Mutating a nanobody against a metallo-beta-lactamase domain protein

The target was a metallo-beta-lactamase domain-containing protein from Anaerotignum sp.

Target sequence: MEEILKETQYNEMHIKFIILSHAHFDHLGISAELQEKFRIPCYVHINDKRMLMHADMYAQRFAGCRVKIPKEISFYDSDKLFVFGEESFSVIHTPGHSEGGVCIIFNNFIFTGDTLLFESIGRTDLPTGNMKHLSQSIKKIFELSSDHMLIFPGHGGNWSIYEAKKWWNENKHIYINNSLGFD

Starting nanobody, numbered sequentially like the target: QVQLQESGGGLVQAGGSLRLSCAASEHNFSILTTGWFRQAPGKEREFVAAINLIKRAAYYADSVKGRFTISRDNAKRTQYLQMSSLKPEDTAVYYCAAGEDWRDYDSPEKYDYWGQGTQVTVSS

Here is the predicted structure of the unmutated complex.
């Protein structure tokens, strides 16, 4: 889905910018290459700045590889609404998997990065992870979404907000009690 | 730097209609809520309607529900308040507002930008 939409948009419209869902080194992928090719800004939430600046060190240390960091980075510290023509999408801060994790909300679907996955949630035991923040972020996702919307996570299968709300209501206590101790 | 400008106010007979407009001077990516408030003489500024721009949902005060409609044209950076079945108690100065906080849409203190207001007068 994402690759097809990217190719269609490239052929029919200009790519204007790149938005990272978070700055773990394994999610930087092609961002530096795309920025270099198209000379466009890369947006990253400010709370992931430190992680981003150290991403190559983390990649070497934990995966034995190198990653490129985009050279032109625009940091922001609040939720944003991007408008172009009659279309719009929102970038909302959803920390927990990382301090600077975000979700991207369109009219009928939401990209959740590693915050909310298919029948799972992002891990919170990595640097800047926080289960209390992640739980709050999941509530925020549901508050800002409609039941019919599709969720496209950073990993795994897709599902609807309706299905995710039901799953979370049935399972949240398992994650909260085990990760944060008892209330 | 965002400046909001209302237009469309005036005098109208009870049962009539007006459409208020509010144009923003520039795009602001941090604006996540737009709204309308009103203030009658001697009263507190009260909530009329708002749009959560993320969820694309409209909210209305009970006193105007079913009679007023809020909408937005993103390309023109303009929001509208269509007022129908107007009553004398709708007489007020109407203010356009925009804010970065999307949760407390009915609280005027949560809005960051305000217009100067436009008078609506509904005669009996």
């Amino acid at each position: 889905m994402e690759e097809i939409l990217k190719e269609t948009q490239y052929n029919e419209m200009h790519i204007k910018f790149i938005i990272l869902s978070h700055a773990h080194f394994d999610h930087l992928g092609i961002s530096a290459e795309l920025q270099e090719k198209f000379r466009i800004p890369c947006y990253v939430h400010i709370n992931d700045k430190r992680m981003l600046m150290h991403a190559d060190m983390y990649a070497q240390r934990f995966a034995g590889c190198r990653v490129k960091i985009p050279k032109e980075i625009s940091f922001y510290d609040s939720d944003k609404l991007f408008v172009f023509g009659e279309e719009s999408f929102s970038v909302i801060h959803t920390p927990g998997h990382s301090e600077g994790g975000v979700c991207i909300i369109f009219n009928n679907f939401i990209f959740t990065g590693d915050t909310l996955l298919f029948e799972s949630i992002g891990r919170t035991d990595l640097p800047t992870g926080n289960m209390k923040h992640l739980s709050q972020s999941i509530k925020k996702i549901f508050e800002l979404s409609s039941d019919h919307m599709l969720i496209f996570p950073g990993h795994g299968g897709n599902w609807s907000i309706y299905e995710a709300k039901k799953w979370w209501n049935e399972n949240k206590h398992i994650y909260i009690n085990n990760s944060l101790g008892f209330d | 730097q965002v400046q909001l400008q209302e237009s469309g106010g005036g005098l109208v007979q009870a049962g009539g209609s007006l459409r208020l407009s509010c144009a923003a001077s520039e795009h602001n990516f941090s604006i996540l809520t737009t709204g309308w408030f009103r203030q009658a003489p001697g009263k507190e500024r009260e909530f009329v309607a708002a749009i959560n721009l993320i969820k694309r949902a409209a909210y209305y005060a009970d006193s105007v529900k079913g009679r007023f409609t809020i909408s937005r044209d993103n390309a023109k950076r303009t929001q509208y308040l269509q007022m129908s079945s107007l009553k004398p108690e709708d007489t007020a100065v109407y203010y356009c507002a925009a804010g970065e906080d999307w949760r407390d849409y009915d609280s005027p203190e949560k809005y960051d930008y305000w217009g100067q207001g436009t008078q609506v007068t509904v005669s009996s």

All structures and outcomes here were computed, so they are predictions that no assay has tested.

The first mutant carried valine in place of Ile54, arginine in place of Lys55 and tyrosine in place of Arg56, all in CDR2. Predicted binding was greatly diminished. In the starting template, Ile54 had rested against the target's Ser90, Ile92 and Leu144, Lys55 had touched Leu144, and Arg56 had hydrogen-bonded to Ser88 and Asn107. The mutant could not be placed reliably on the target, so no individual mutation could be blamed.

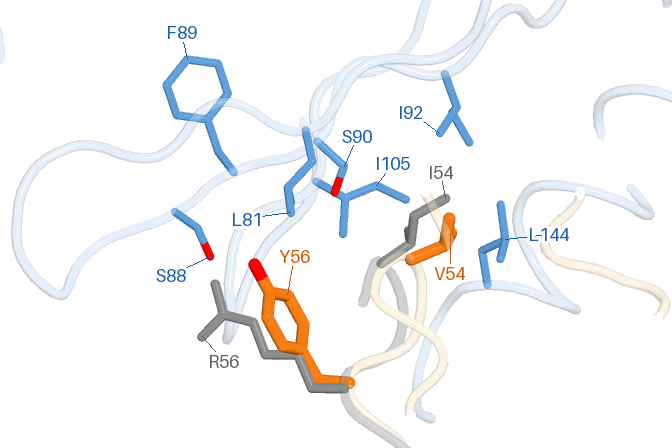
Tyrosine for Arg56 and valine for Ile54, overlaid on the template's pose near target Ser88, Ser90 and Leu144, with old side chains gray, new ones orange and target residues blue. These views use one predicted model apiece and draw its polar contacts as dashes; the text follows the consensus of the predictions, so the two can differ.

A mutant with proline in place of Phe29, in CDR1, was built from the same template. It was the stronger predicted binder and became the new template. Proline gave up the phenylalanine's contact with the target's Phe82 but kept the contact with Lys80 and the backbone hydrogen bond to Leu81, all on one strand. The aromatic ring was apparently dispensable, though the contacts did not explain the gain.

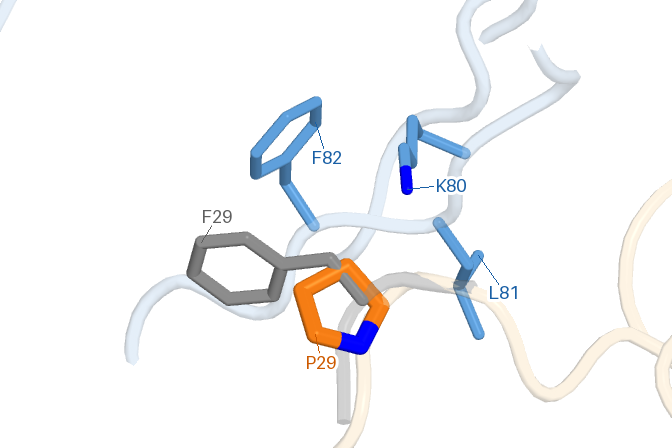
Proline for Phe29, beside target Lys80, Leu81 and Phe82.

With threonine in place of Ile31, valine in place of Leu32 and valine in place of Ile54, the predicted effect was weaker binding, and the template was kept. Position 31 still only grazed the target's Leu81, and Val32 still met Asp79 and Lys80, but Val54 no longer reached Ile92. In CDR3, Arg103 lost its salt bridge to the target's Glu143 and lay near the like-charged Lys140. The shorter side chains may have let the binder settle differently.

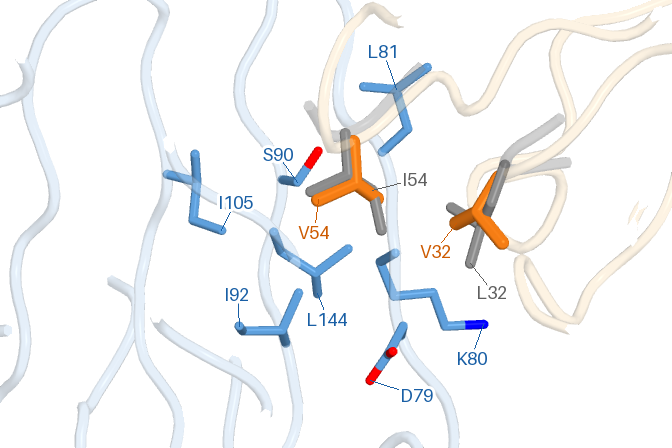
Valines for Ile54 and Leu32, with target Asp79, Lys80, Ser90, Ile92 and Leu144.

Modeling suggested that, with leucine in place of Ile31, glutamine in place of Leu53 and asparagine in place of Ile54, the binder lost much of its affinity. No dependable binding arrangement emerged. Leu53 had lain against the target's Leu81, and Ile54 against Ile92 and Leu144, so polar amides may have been poor partners for that greasy surface. The mutations were not separated, and none was kept.

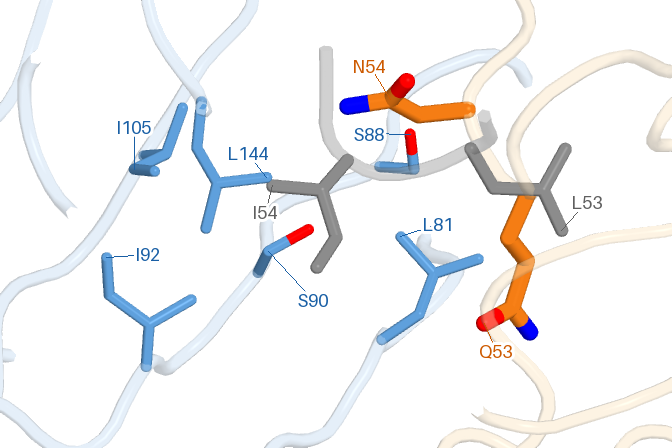
Asparagine for Ile54 and glutamine for Leu53, overlaid on the template's pose near target Leu81, Ile92 and Leu144.

Alanine in place of Leu32 was examined on its own. Computed binding fell sharply. The CDR1 leucine had leaned on the target's Asp79 and Lys80, where a loop runs into the strand, whereas alanine made no lasting contact. A new hydrogen bond from the binder's Ser30 to the target's Ser78 did not compensate. This position probably needed a side chain long enough to fill the gap, and the leucine stayed.

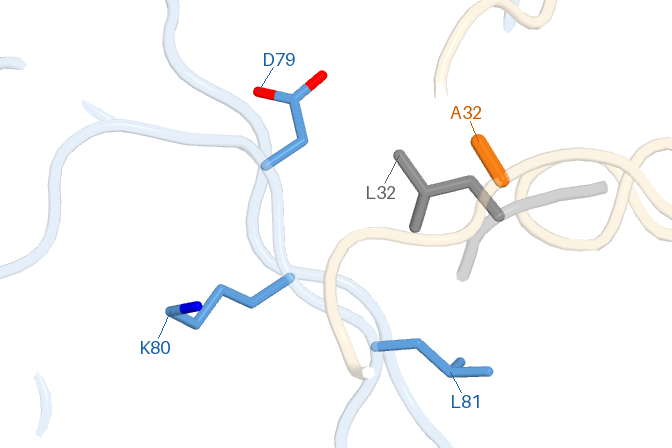
Alanine for Leu32, opposite target Asp79, Lys80 and Leu81.

The next mutant had aspartate in place of Ser30, valine in place of Thr33 and isoleucine in place of the binder's Ser107. It was predicted to bind more tightly, and all three mutations entered the template. Ser30 had hydrogen-bonded to the target's Lys80; aspartate formed a salt bridge with that lysine and a hydrogen bond to Ser78, although the binder's Trp102 lost its bond to Asp79. Positions 33 and 107 made no persistent contact before or after. The charge pairing was the most plausible source of the gain, but it was not tested alone.

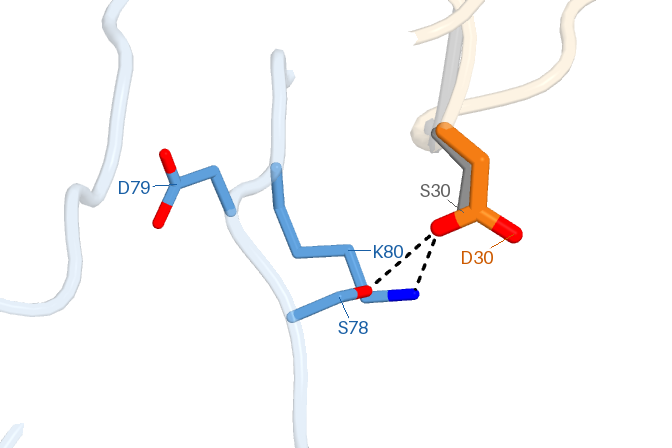
Aspartate for Ser30, with target Ser78, Asp79 and Lys80.

The expected effect of alanine in place of Pro108, in CDR3, was that binding became neither stronger nor weaker. Neither side chain engaged the target, and a hydrogen bond gained between the binder's Arg56 and the target's Asn107 brought no clear benefit. The template kept its proline.

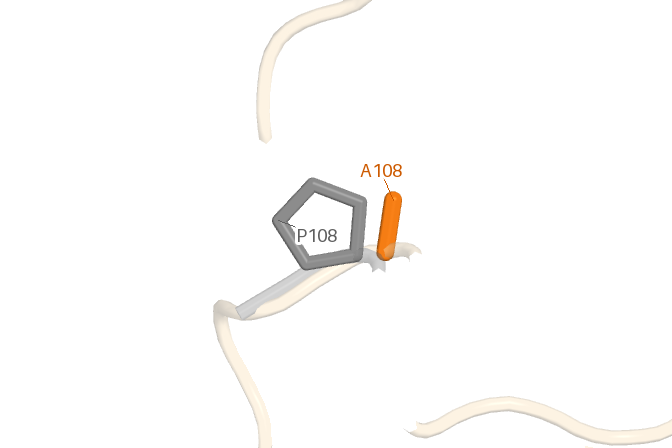
Alanine for Pro108, with no target residue close enough to draw.

In the model, asparagine in place of Arg103 cost the binder a great deal of affinity. The arginine had formed a salt bridge with Glu143 on the target's helix, and the short, neutral asparagine held no contact. The binder's Lys55 picked up contacts with Glu143, but Trp102 left the target's Lys140, framework Asn74 left Val83, and Arg56 lost its bond to the Ser88 backbone. The salt bridge thus seemed to help position the whole binder, and Arg103 was retained.

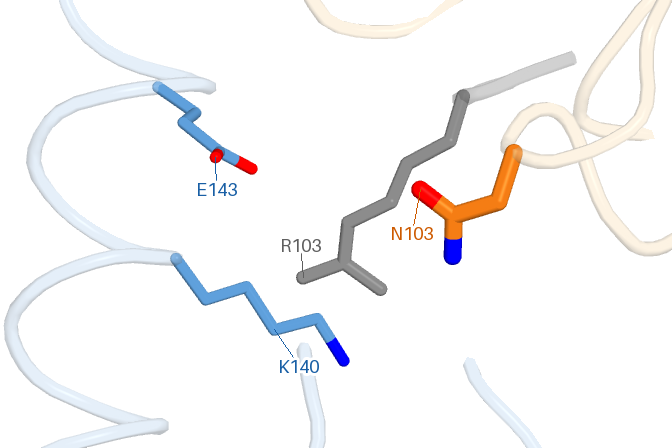
Asparagine for Arg103, facing target Lys140 and Glu143.

Threonine in place of Ile54, lysine in place of Glu100 and asparagine in place of Asp112 were examined together. Predicted binding was enhanced, and this mutant became the template. Threonine added a hydrogen bond to the target's Ser90, stayed against Leu144 and touched Ile105 instead of Ile92. With both a hydroxyl and a methyl group, it looked well suited to a serine set among hydrophobic residues. The two CDR3 mutations made no steady contact, but they made the binder more positive and may also have contributed.

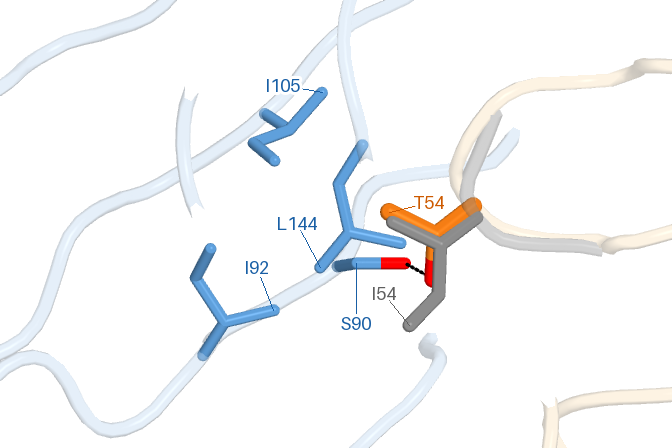
Threonine for Ile54, among target Ser90, Ile92, Ile105 and Leu144.

A mutant was then built with tyrosine in place of Ile31, glutamine in place of Arg56 and phenylalanine in place of Trp102. It was much the weaker binder in the prediction and was dropped. Tyr31, like the isoleucine, only brushed the target's Leu81. Gln56 lost the arginine's hold on Ser88 and Asn107, while Phe102 touched only Leu144, where tryptophan had also covered Lys140 and Glu143. Either loss could have accounted for the decline.

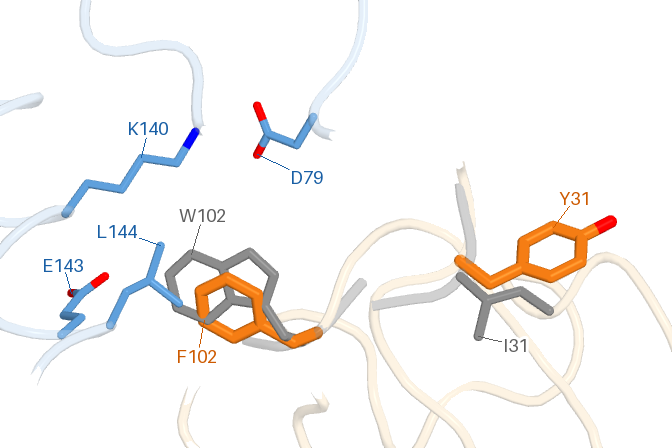
Phenylalanine for Trp102 and tyrosine for Ile31, with target Asp79, Lys140, Glu143 and Leu144.

With glutamate in place of Pro29, binding was expected to stay about the same, and the proline remained. Glutamate kept the contact with the target's Lys80 and the backbone hydrogen bond to Leu81, but formed no salt bridge with the lysine. That such different residues served equally suggested that the main chain did most of the work here.

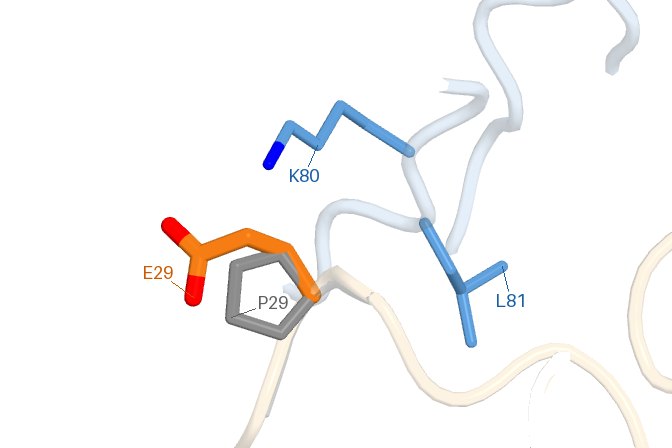
Glutamate for Pro29, beside target Lys80 and Leu81.

Modeling indicated that, given valine in place of Pro29, valine in place of Leu32 and isoleucine in place of Thr54, the binder lost considerable affinity. Val29 touched more of the target's strand, but Val32 fell short of Leu81 and Ile54 could not hydrogen-bond to Ser90. The binder's His27 also left Leu81, Arg56 lost its bond to the Ser88 backbone, and Arg103 came close to the like-charged Lys140. The result fitted a preference for Leu32 and Thr54 without isolating either, and the template stood.

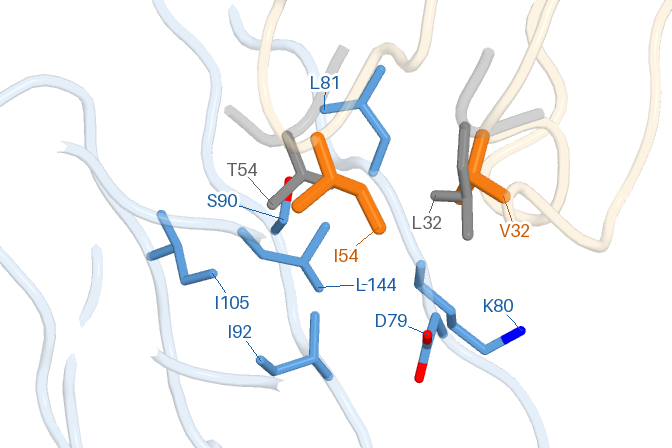
Isoleucine for Thr54 and valine for Leu32, with target Lys80, Leu81, Ser90, Ile92 and Leu144.

Leucine in place of Arg56 was examined next. Computed binding was severely diminished, and the model found no trustworthy placement for the mutant. The arginine had hydrogen-bonded to both the side chain and backbone of the target's Ser88 while lying against Asn107. Leucine has no side-chain donors, which probably left this polar site unsatisfied, so the arginine was kept.

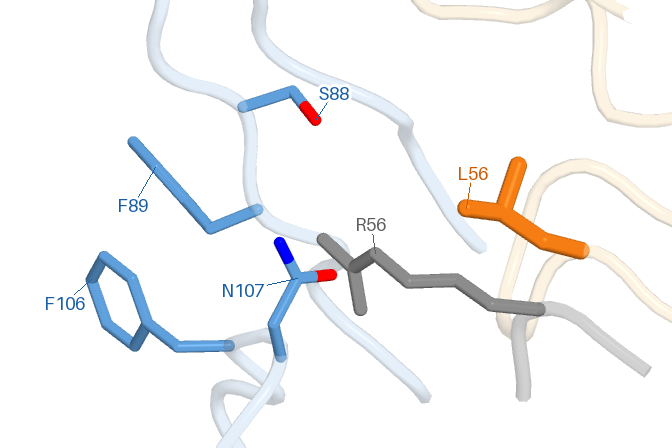
Leucine for Arg56, near target Ser88, Phe89, Phe106 and Asn107.

Another mutant combined asparagine in place of Leu32, serine in place of Lys55 and lysine in place of Arg103. It was predicted to be a far weaker binder and was set aside. Ser55 still touched the target's Leu144, but Asn32 left Lys80 and Leu81 and only skimmed Asp79. Lys103 failed to keep the salt bridge to Glu143, hinting that positive charge alone was insufficient. The binder's Arg56 also came away from Ser88, which Asn74 bonded instead.

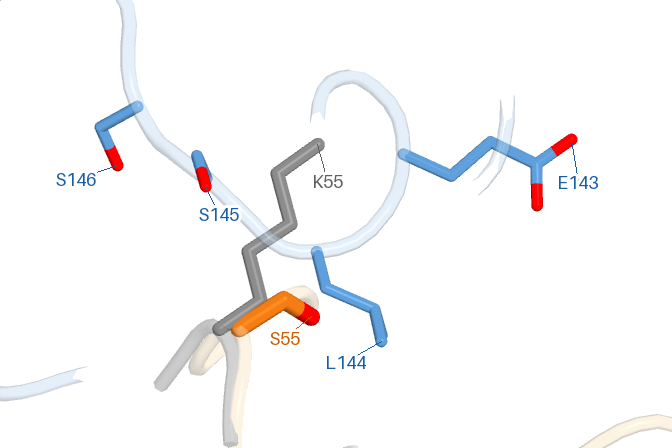
Serine for Lys55, near target Glu143, Leu144, Ser145 and Ser146.

With phenylalanine in place of His27, valine in place of Leu53 and tyrosine in place of Arg56, the predicted effect was much weaker binding. Phe27 and Val53 still touched the target's Leu81, but the histidine's hydrogen bond to its backbone was gone. Tyr56 abandoned Ser88, bonded to the Asn107 backbone and spread toward Ser145, Ser146, His148 and Met149. Meanwhile the binder's Asp30 and Thr54 lost their bonds to Ser78 and Ser90. The binder appeared to have shifted, with the new contacts failing to repay the old.

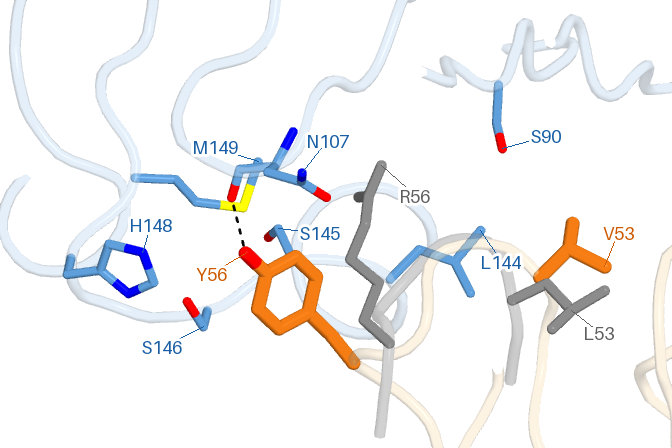
Tyrosine for Arg56 and valine for Leu53, with target Ser90, Asn107, Leu144, His148 and Met149.

The best design overall was therefore the standing template, which carried Pro29, Asp30, Val33, Thr54, Lys100, Ile107 and Asn112. It was predicted to bind far better than the starting nanobody, with a confidently modeled interface.

Final sequence: QVQLQESGGGLVQAGGSLRLSCAASEHNPDILVTGWFRQAPGKEREFVAAINLTKRAAYYADSVKGRFTISRDNAKRTQYLQMSSLKPEDTAVYYCAAGKDWRDYDIPEKYNYWGQGTQVTVSS

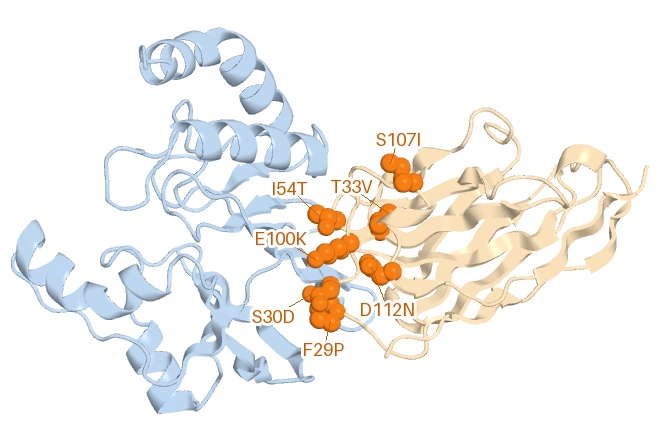
The final complex, with the target pale blue, the binder pale orange and side chains that differ from the start as orange spheres.

Against this target, the predictions favored three groups of contacts. Along the target's Ser78 to Val83, they favored a full-sized leucine at binder position 32 and a backbone hydrogen bond from position 29, where proline or glutamate sufficed. An aspartate at 30 paired with Lys80, and His27 and Leu53 against Leu81, belonged to the best design but were never tested singly. At the target's Ser88 and Ser90, the predictions favored arginine at 56 and probably a small, partly polar threonine at 54. On the target's helix, they favored arginine at 103 to pair with Glu143, probably with a broad tryptophan at 102 spanning Lys140 to Leu144.

The changes to avoid were shortening Leu32 and replacing Arg56 or Arg103. Each was heavily penalized in a single mutant, and every combination that altered one of those residues was also predicted to bind more weakly.